User: The target is a glutaredoxin domain-containing protein.

Target sequence: MITIYSKQGCAQCVTAENLCKMKGLEHKILKLDKDYQLEELQQLTGKQRMSMPVIVLADQTVTDVTGLAASLKR

Starting minibinder sequence: MKILLKINEEKFAELKEKLARFNSGLADMFEFFIEAAEEGDIEEMEKTAKQIADALREIAEMRDDEDDEEEVEELIQALQEIVREFKKALS

Predicted starting complex, target first:
């Protein structure tokens, strides 16, 4: 299960979702202010500022779109 | 399948570069399109091309840049042409 922390108007979030669909990977899309609050992301990443999306891989690695794509090539 | 890949080799490199400049994640999606083409999986090529097209249009809408709209349609047409070429050759 891959979890994608997204928001409205996030181009890279669109890419992350599509990468999961392309490989048939089970994934979940969470929307800021609907499914989670920014504080939850700050606790997850340990940062006050972060770039969206924040992606949690099945092994619980927290990464971005580039890391997601790299994990799919293995 | 090598002949189709060789004929389109320059086009694949060009499309990947253009997609990467537009959005780096699109280049990653295009790598999967190339993999499908290498396997000769037309159904997967069609699915991947549609996903790239949908993502391109969504991203262009978010950027609200008229130059992006022209480039998006050009890229989509190029993807569709490749799919049609492979489909015809393998049918």
């Amino acid at each position: 299960m891959i979890t994608i922390y997204s928001k409205q108007g996030c181009a890279q979030c669109v890419t992350a979702e599509n990468l999961c669909k392309m490989k048939g990977l089970e994934h979940k899309i969470l929307k800021l202010d609907k499914d989670y609050q920014l504080e939850e992301l700050q606790q997850l990443t340990g940062k006050q500022r972060m770039s969206m999306p924040v992606i949690v891989l099945a092994d619980q690695t927290v990464t971005d779109v580039t890391g997601l794509a790299a994990s799919l090539k293995r | 399948m090598k002949i189709l890949l060789k004929i389109n080799e320059e086009k694949f490199a060009e499309l990947k570069e253009k997609l990467a400049r537009f959005n780096s994640g699109l280049a990653d999606m295009f790598e999967f399109f190339i993999e499908a083409a290498e396997e000769g999986d037309i159904e997967e090529m069609e699915k991947t091309a549609k996903q790239i097209a949908d993502a391109l249009r969504e991203i262009a809408e978010m950027r609200d840049d008229e130059d992006d709209e022209e480039e998006v349609e050009e890229l989509i047409q190029a993807l569709q042409e490749i799919v049609r070429e492979f489909k015809k050759a393998l049918s």

Model: Every structure and outcome here comes from computational prediction, and none has been confirmed by experiment.

User: The first round is p.Glu14Arg, in the binder's first helix. What happens?

Model: Predicted binding is essentially unchanged, so the parent sequence stays. Neither glutamate nor arginine makes a lasting target contact here, which probably explains why reversing the charge matters so little.

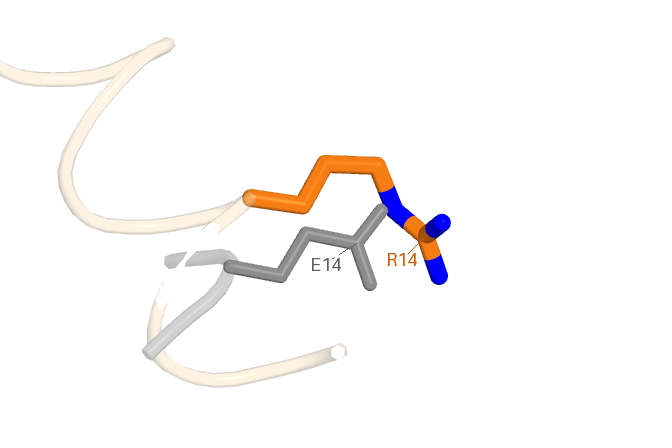
The binder's p.Glu14Arg, with the old side chain gray and the new one orange; target residues, blue in these close-ups, are too distant to appear. Here and below, any dashes link polar atoms that lie close in one sampled model; the description keeps to bonds found in a majority of the models.

User: What about p.Leu26Phe + p.Glu35Gln + p.Glu44Lys + p.Met62Tyr, across the second and third helices?

Model: The set is predicted to weaken binding and is dropped. In the parent, Met62 rests against the target's Gly9, Cys10 and Ala11, while the other three only graze the target. Rigid rings may fit poorly in place of Leu26 or Met62, but the variant has no reliable modelled placement, and no single edit can be blamed.

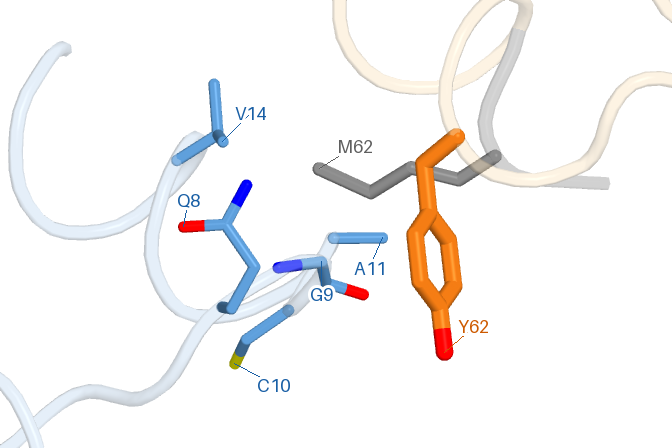
The p.Met62Tyr edit beside target Gln8, Gly9, Cys10, Ala11 and Val14.

User: And p.Asn23Asp + p.Glu58Asp + p.Ile59Arg + p.Met62Lys, in a loop and the third helix?

Model: Predicted binding is weaker, so the parent stands. The binder's Asn23 hydrogen-bonds to target Thr15, Glu58 lies against target Val14, and Ile59 and Met62 cover the patch around target Ala11. Putting charges on that largely nonpolar patch could be costly, though the edits come together and the new contacts are uncertain.

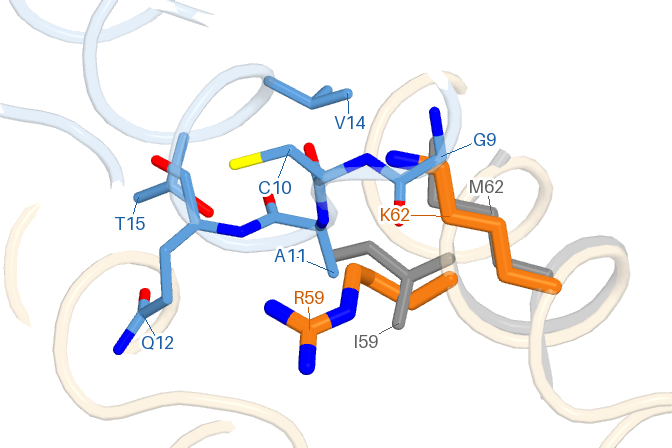
The p.Met62Lys and p.Ile59Arg edits, overlaid on the parent's pose, near target Gly9, Cys10, Ala11, Gln12, Val14 and Thr15.

User: How does p.Gly25Ser fare, in the second helix?

Model: It gives a predicted loss and is not kept. The binder's Gly25 sits lightly against target Gln12, Thr15 and Val65, and with serine the complex cannot be modelled confidently. The helix may approach too closely for even a small side chain.

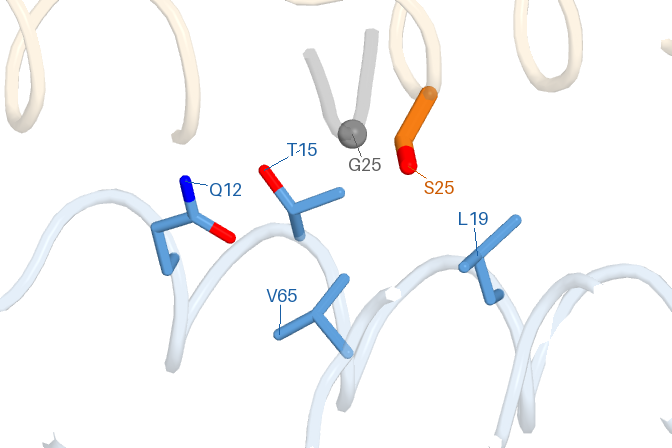
The p.Gly25Ser edit among target Gln12, Thr15, Leu19 and Val65.

User: What does p.Gly25Arg do at the same spot?

Model: This variant is also predicted to bind more weakly and is discarded. Its placement is again uncertain. Since both a short polar side chain and a long charged one lose to glycine, lack of room is the simplest inference.

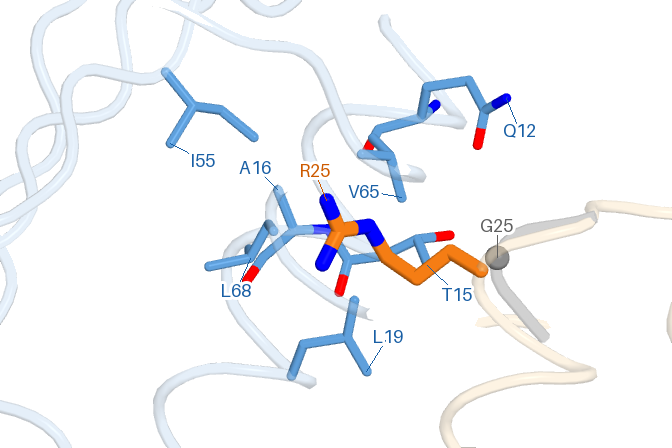
The p.Gly25Arg edit, overlaid on the parent's pose, with target Gln12, Thr15, Ala16, Leu19, Ile55, Val65 and Leu68.

User: And its neighbour in that helix, with p.Ser24Tyr?

Model: That edit is predicted to strengthen binding and enters the parent sequence. Serine's hydrogen bond to target Gln12 gives way to a glancing contact from tyrosine, while the binder's Asn23 and Leu26 settle against target Thr15. The benefit may come from how these neighbours sit more than from the ring itself.

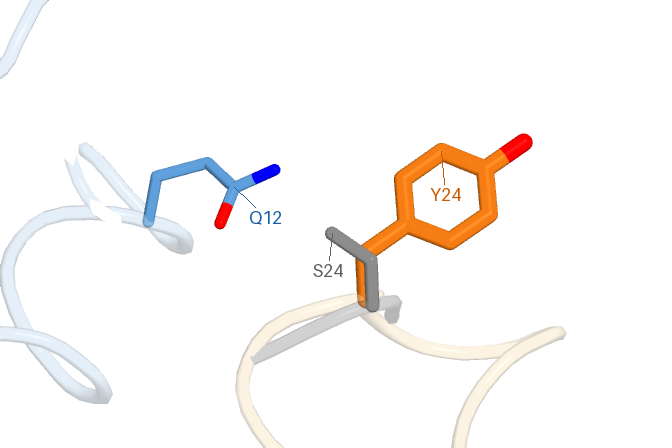
The p.Ser24Tyr edit next to target Gln12.

User: What comes of p.Glu31Arg + p.Phe32Ile + p.Glu35Asp + p.Glu44Asp, in the second and third helices?

Model: Predicted binding stays about level, and the parent is retained. Isoleucine keeps Phe32's contacts with target Met22 and Lys23 but loses Leu19 and Leu72. The three glutamates' faint contacts disappear, while the binder's Tyr24 now leans on target Gln12 and Val65. These changes may offset one another.

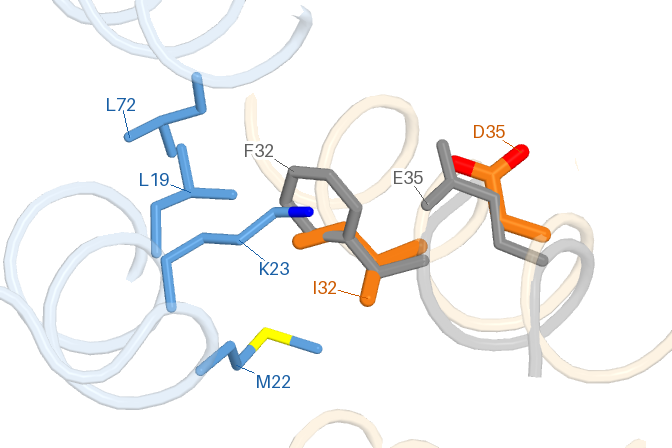
The p.Phe32Ile and p.Glu35Asp edits with target Leu19, Met22, Lys23 and Leu72.

User: What about p.Gln51Thr, in the third helix?

Model: Predicted binding weakens, so the edit is set aside. The binder's Gln51 lies against target Met22, and the threonine variant has no dependable pose. A shorter side chain may cover the methionine less well in these surroundings.

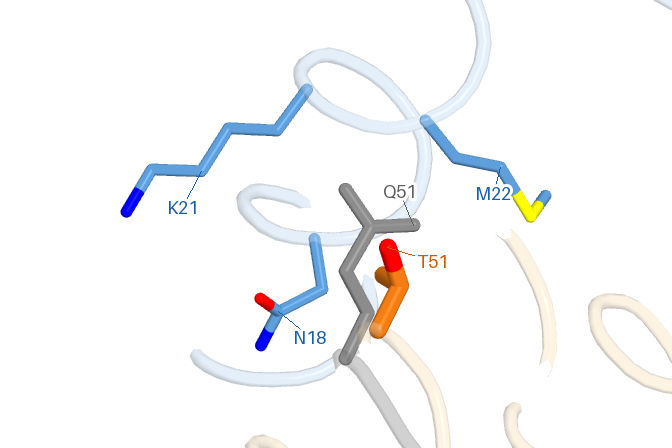
The p.Gln51Thr edit near target Asn18, Lys21 and Met22.

User: And p.Lys47Leu, one helical turn earlier?

Model: The result is a predicted loss, and lysine stays. The binder's Lys47 has no persistent target contact in this parent, and the variant cannot be placed with confidence, so the contacts do not explain the outcome.

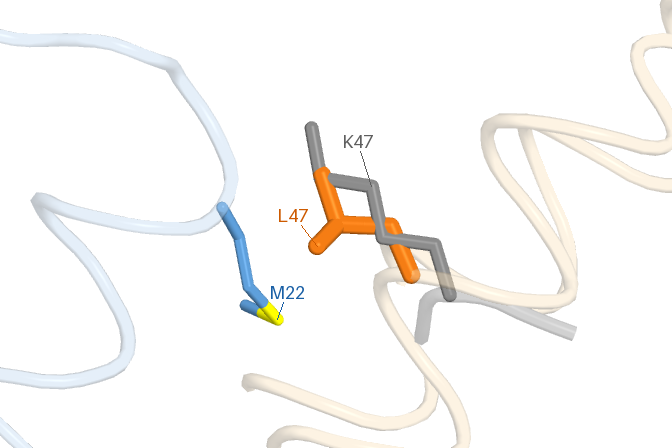
The p.Lys47Leu edit near target Met22.

User: How does p.Asn23Leu do, in the loop before the second helix?

Model: It is predicted to bind far more weakly and is dropped. The binder's Asn23 nestles against target Thr15 and hydrogen-bonds both to it and to the backbone of Ala11. Leucine is similar in size, but its side chain cannot form hydrogen bonds. No convincing complex emerges, suggesting that the amide is an anchor.

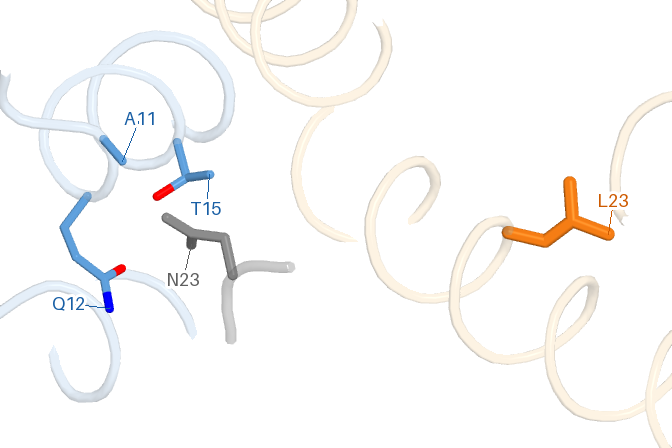
The p.Asn23Leu edit, overlaid on the parent's pose, with target Ala11, Gln12 and Thr15.

User: What about p.Gln51Thr + p.Asp54Lys + p.Ala55Thr + p.Glu70Arg, in the third and fourth helices?

Model: Together they are predicted to strengthen binding, and all four join the parent sequence. Thr51 keeps the contact with target Met22 and adds Asn18. Lys54 hydrogen-bonds to Asn18, where aspartate had no steady contact, although it comes near the like charge of target Lys21. Thr55 also bonds to Asn18 and rests on target Thr15, whereas alanine only brushed Val14 and Asn18. Arg70, like the glutamate it replaces, stays clear of the target.

Elsewhere, the binder's Asp28 gains a hydrogen bond to target Thr66 and Phe32 reaches Ala69 and Lys73, while some packing against target Thr15 and Met22 is lost. The polar network around Asn18 is a plausible reason for the gain, but no edit is isolated. Since p.Gln51Thr alone gives a predicted loss, it either depends on its companions or is outweighed by them.

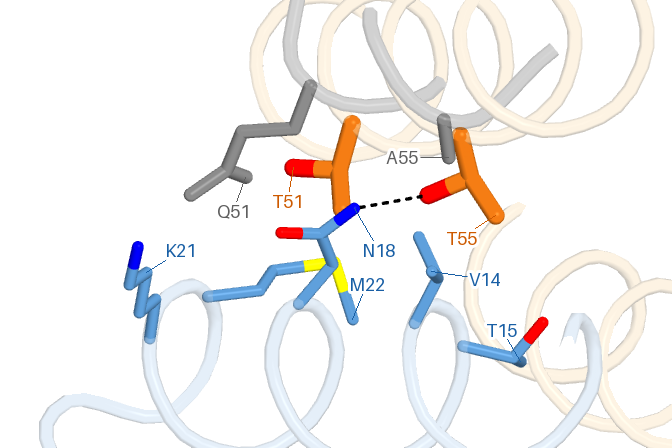
The p.Gln51Thr and p.Ala55Thr edits with target Val14, Thr15, Asn18, Lys21 and Met22.

User: And p.Phe32Asp + p.Lys47Met, in the second and third helices?

Model: The pair is predicted to weaken binding and is not carried forward. In the parent, Phe32 spreads over target Leu19, Met22, Lys23, Ala69, Leu72 and Lys73, while aspartate offers only a salt bridge to Lys23. Lys47 now rests on target Met22, which methionine merely skims, and the binder's Asp28 loses its bond to target Thr66. The salt bridge probably cannot repay the lost nonpolar contact, though either edit could contribute.

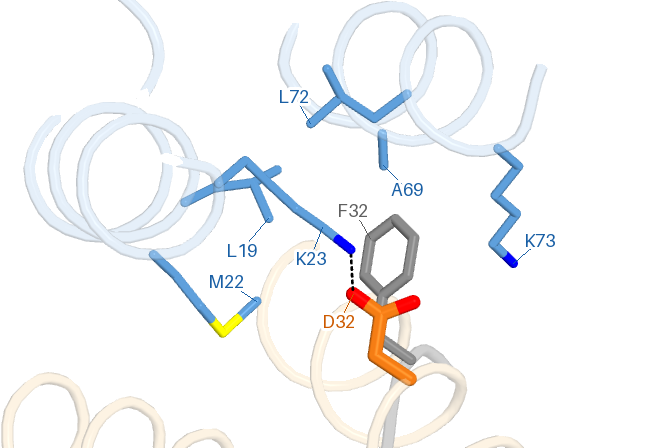
The p.Phe32Asp edit among target Leu19, Met22, Lys23, Ala69, Leu72 and Lys73.

User: What happens with p.Phe32Leu + p.Thr48Val, in the same two helices?

Model: Predicted binding is stronger, and this becomes the parent sequence. Leucine keeps only target Leu72 and Lys73 from the ring's contacts, and valine sits on target Met22 as threonine did. The binder's Glu35 now meets target Lys73 and hydrogen-bonds to the backbone of Arg74, and Glu44 forms a salt bridge with target Lys23. The binder's Asp28 and Met29 give up some packing. A smaller nonpolar side chain may let those glutamates reach their partners, though this round cannot separate the edits.

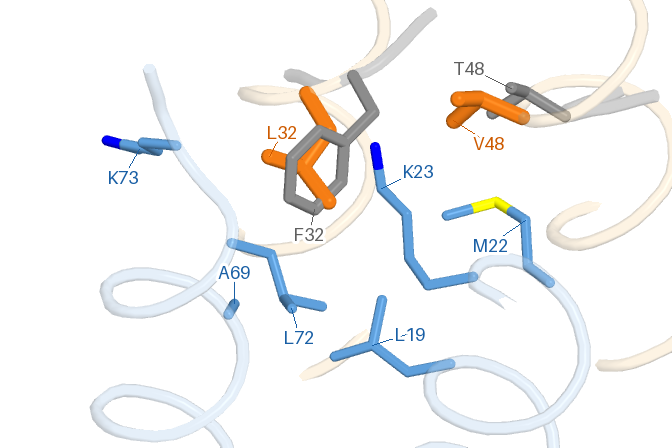
The p.Phe32Leu and p.Thr48Val edits with target Leu19, Met22, Lys23, Ala69, Leu72 and Lys73.

User: How about p.Lys47Ile, in the third helix?

Model: It makes no appreciable difference to predicted binding, so lysine remains. Both side chains lie against target Met22, so the charge seems dispensable here. The contacts do not show why leucine fares worse, though that edit is made in an earlier parent.

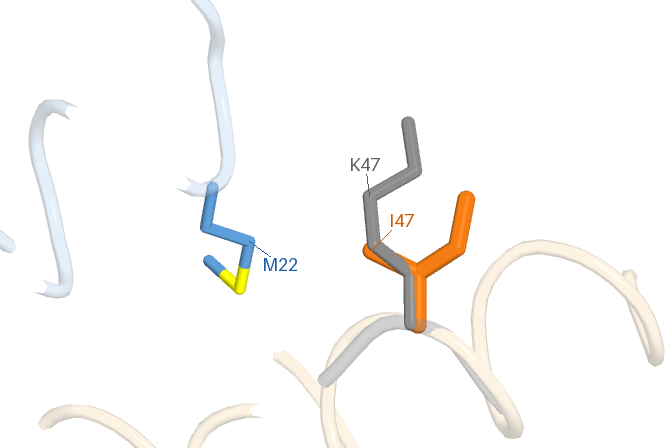
The p.Lys47Ile edit beside target Met22.

User: And p.Met29Asp, in the second helix?

Model: That brings a large predicted loss, and methionine stays. The binder's Met29 presses against target Leu19, and with aspartate no credible pose is found. Burying a carboxylate against leucine would strip away its water without supplying a partner, which likely explains the drop.

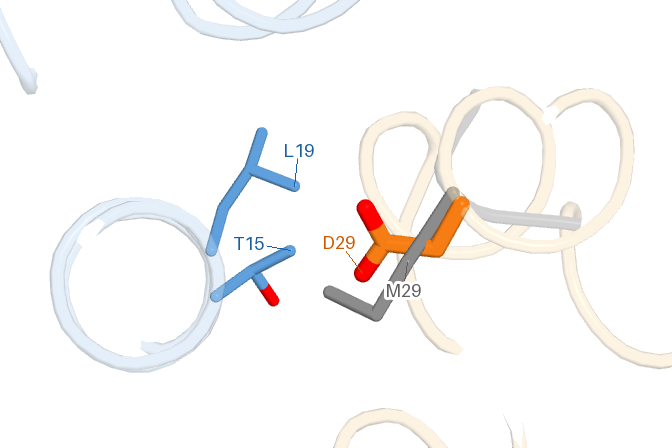
The p.Met29Asp edit, overlaid on the parent's pose, with target Thr15 and Leu19.

User: What does p.Val48Thr do, restoring the original residue?

Model: Predicted binding is about the same, and the parent keeps valine. These similarly shaped side chains both contact target Met22, and the binder's Asp28 regains target Ala69. Since undoing p.Thr48Val costs little, the earlier pair's gain probably comes mainly from p.Phe32Leu.

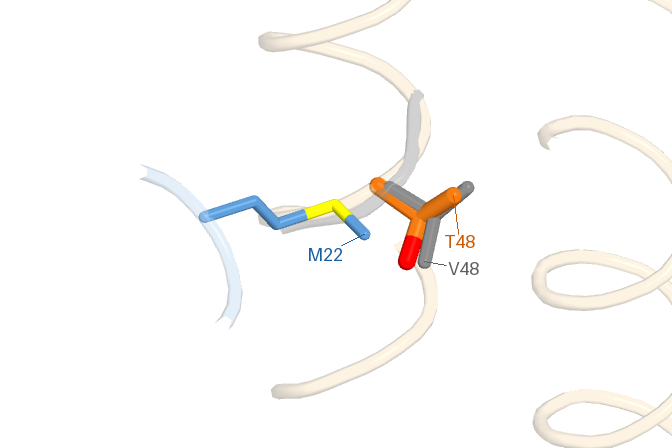
The p.Val48Thr edit beside target Met22.

User: What about p.Met1Gly, at the binder's N-terminus?

Model: The variant is predicted to bind more tightly and becomes the parent sequence. Neither residue has a steady target contact, so the interface offers no explanation.

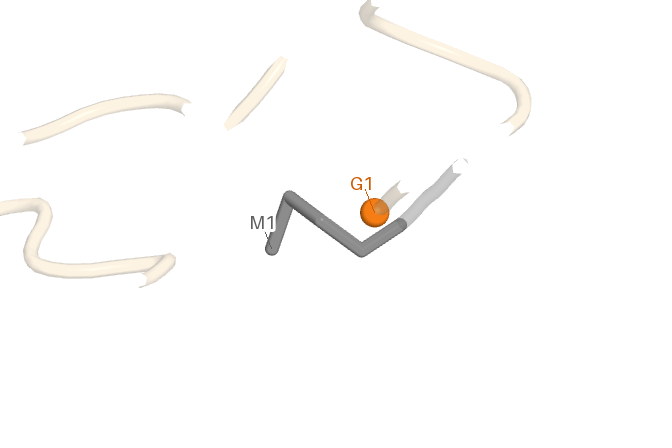
The p.Met1Gly edit, with no target residue near enough to be drawn.

User: And p.Leu26Ala, in the second helix?

Model: It yields a predicted gain and is kept. Alanine, like leucine, only grazes target Thr15, but the binder's Asn23 gains a hydrogen bond to target Gln12 and Met29 returns to Thr15. Trimming the side chain may let its neighbours sit closer.

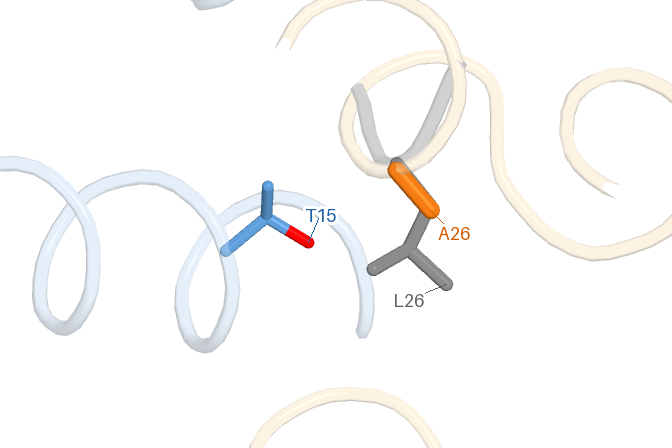
The p.Leu26Ala edit near target Thr15.

User: Which design is best overall, and what does this target want from a binder?

Model: The best carries p.Met1Gly + p.Ser24Tyr + p.Leu26Ala + p.Phe32Leu + p.Thr48Val + p.Gln51Thr + p.Asp54Lys + p.Ala55Thr + p.Glu70Arg. It is predicted to bind far more tightly than the starting design, with a confidently modelled interface.

Its sequence is: GKILLKINEEKFAELKEKLARFNYGAADMFELFIEAAEEGDIEEMEKVAKTIAKTLREIAEMRDDEDDEREVEELIQALQEIVREFKKALS

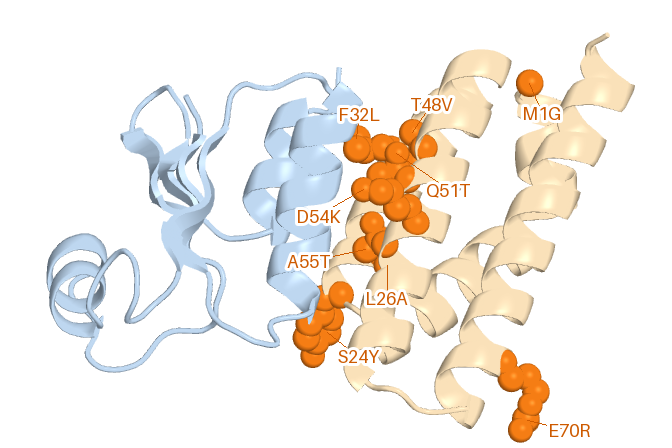
The whole final complex, with the target pale blue, the binder pale orange and side chains that differ from the start as orange spheres.

The predictions favor a close fit around target Gln12 and Thr15. On the binder, that means a hydrogen-bonding Asn23, Tyr24 against Gln12, a small Ala26, and Gly25, whose backbone bonds to Gln12.

They also favor nonpolar cover from the binder's Met29 on target Leu19, Leu32 on Leu72, and Ile59 and Met62 along the stretch from Gly9 to Val14. Target Met22 accepts valine or threonine at binder position 48, and lysine or isoleucine at 47.

Polar partners complete the modelled interface, though their separate contributions are untested. The binder's Thr51, Lys54, Thr55 and Glu58 surround target Asn18, and its Asp28 bonds to target Thr66. Its Glu35 and Glu39 engage target Arg74, and its Glu44 pairs with target Lys23.

The predictions argue most strongly against removing the binder's Asn23 amide or putting aspartate in place of Met29. They also disfavor a side chain at position 25 and, less certainly because those edits come in groups, charges at 32, 59 and 62.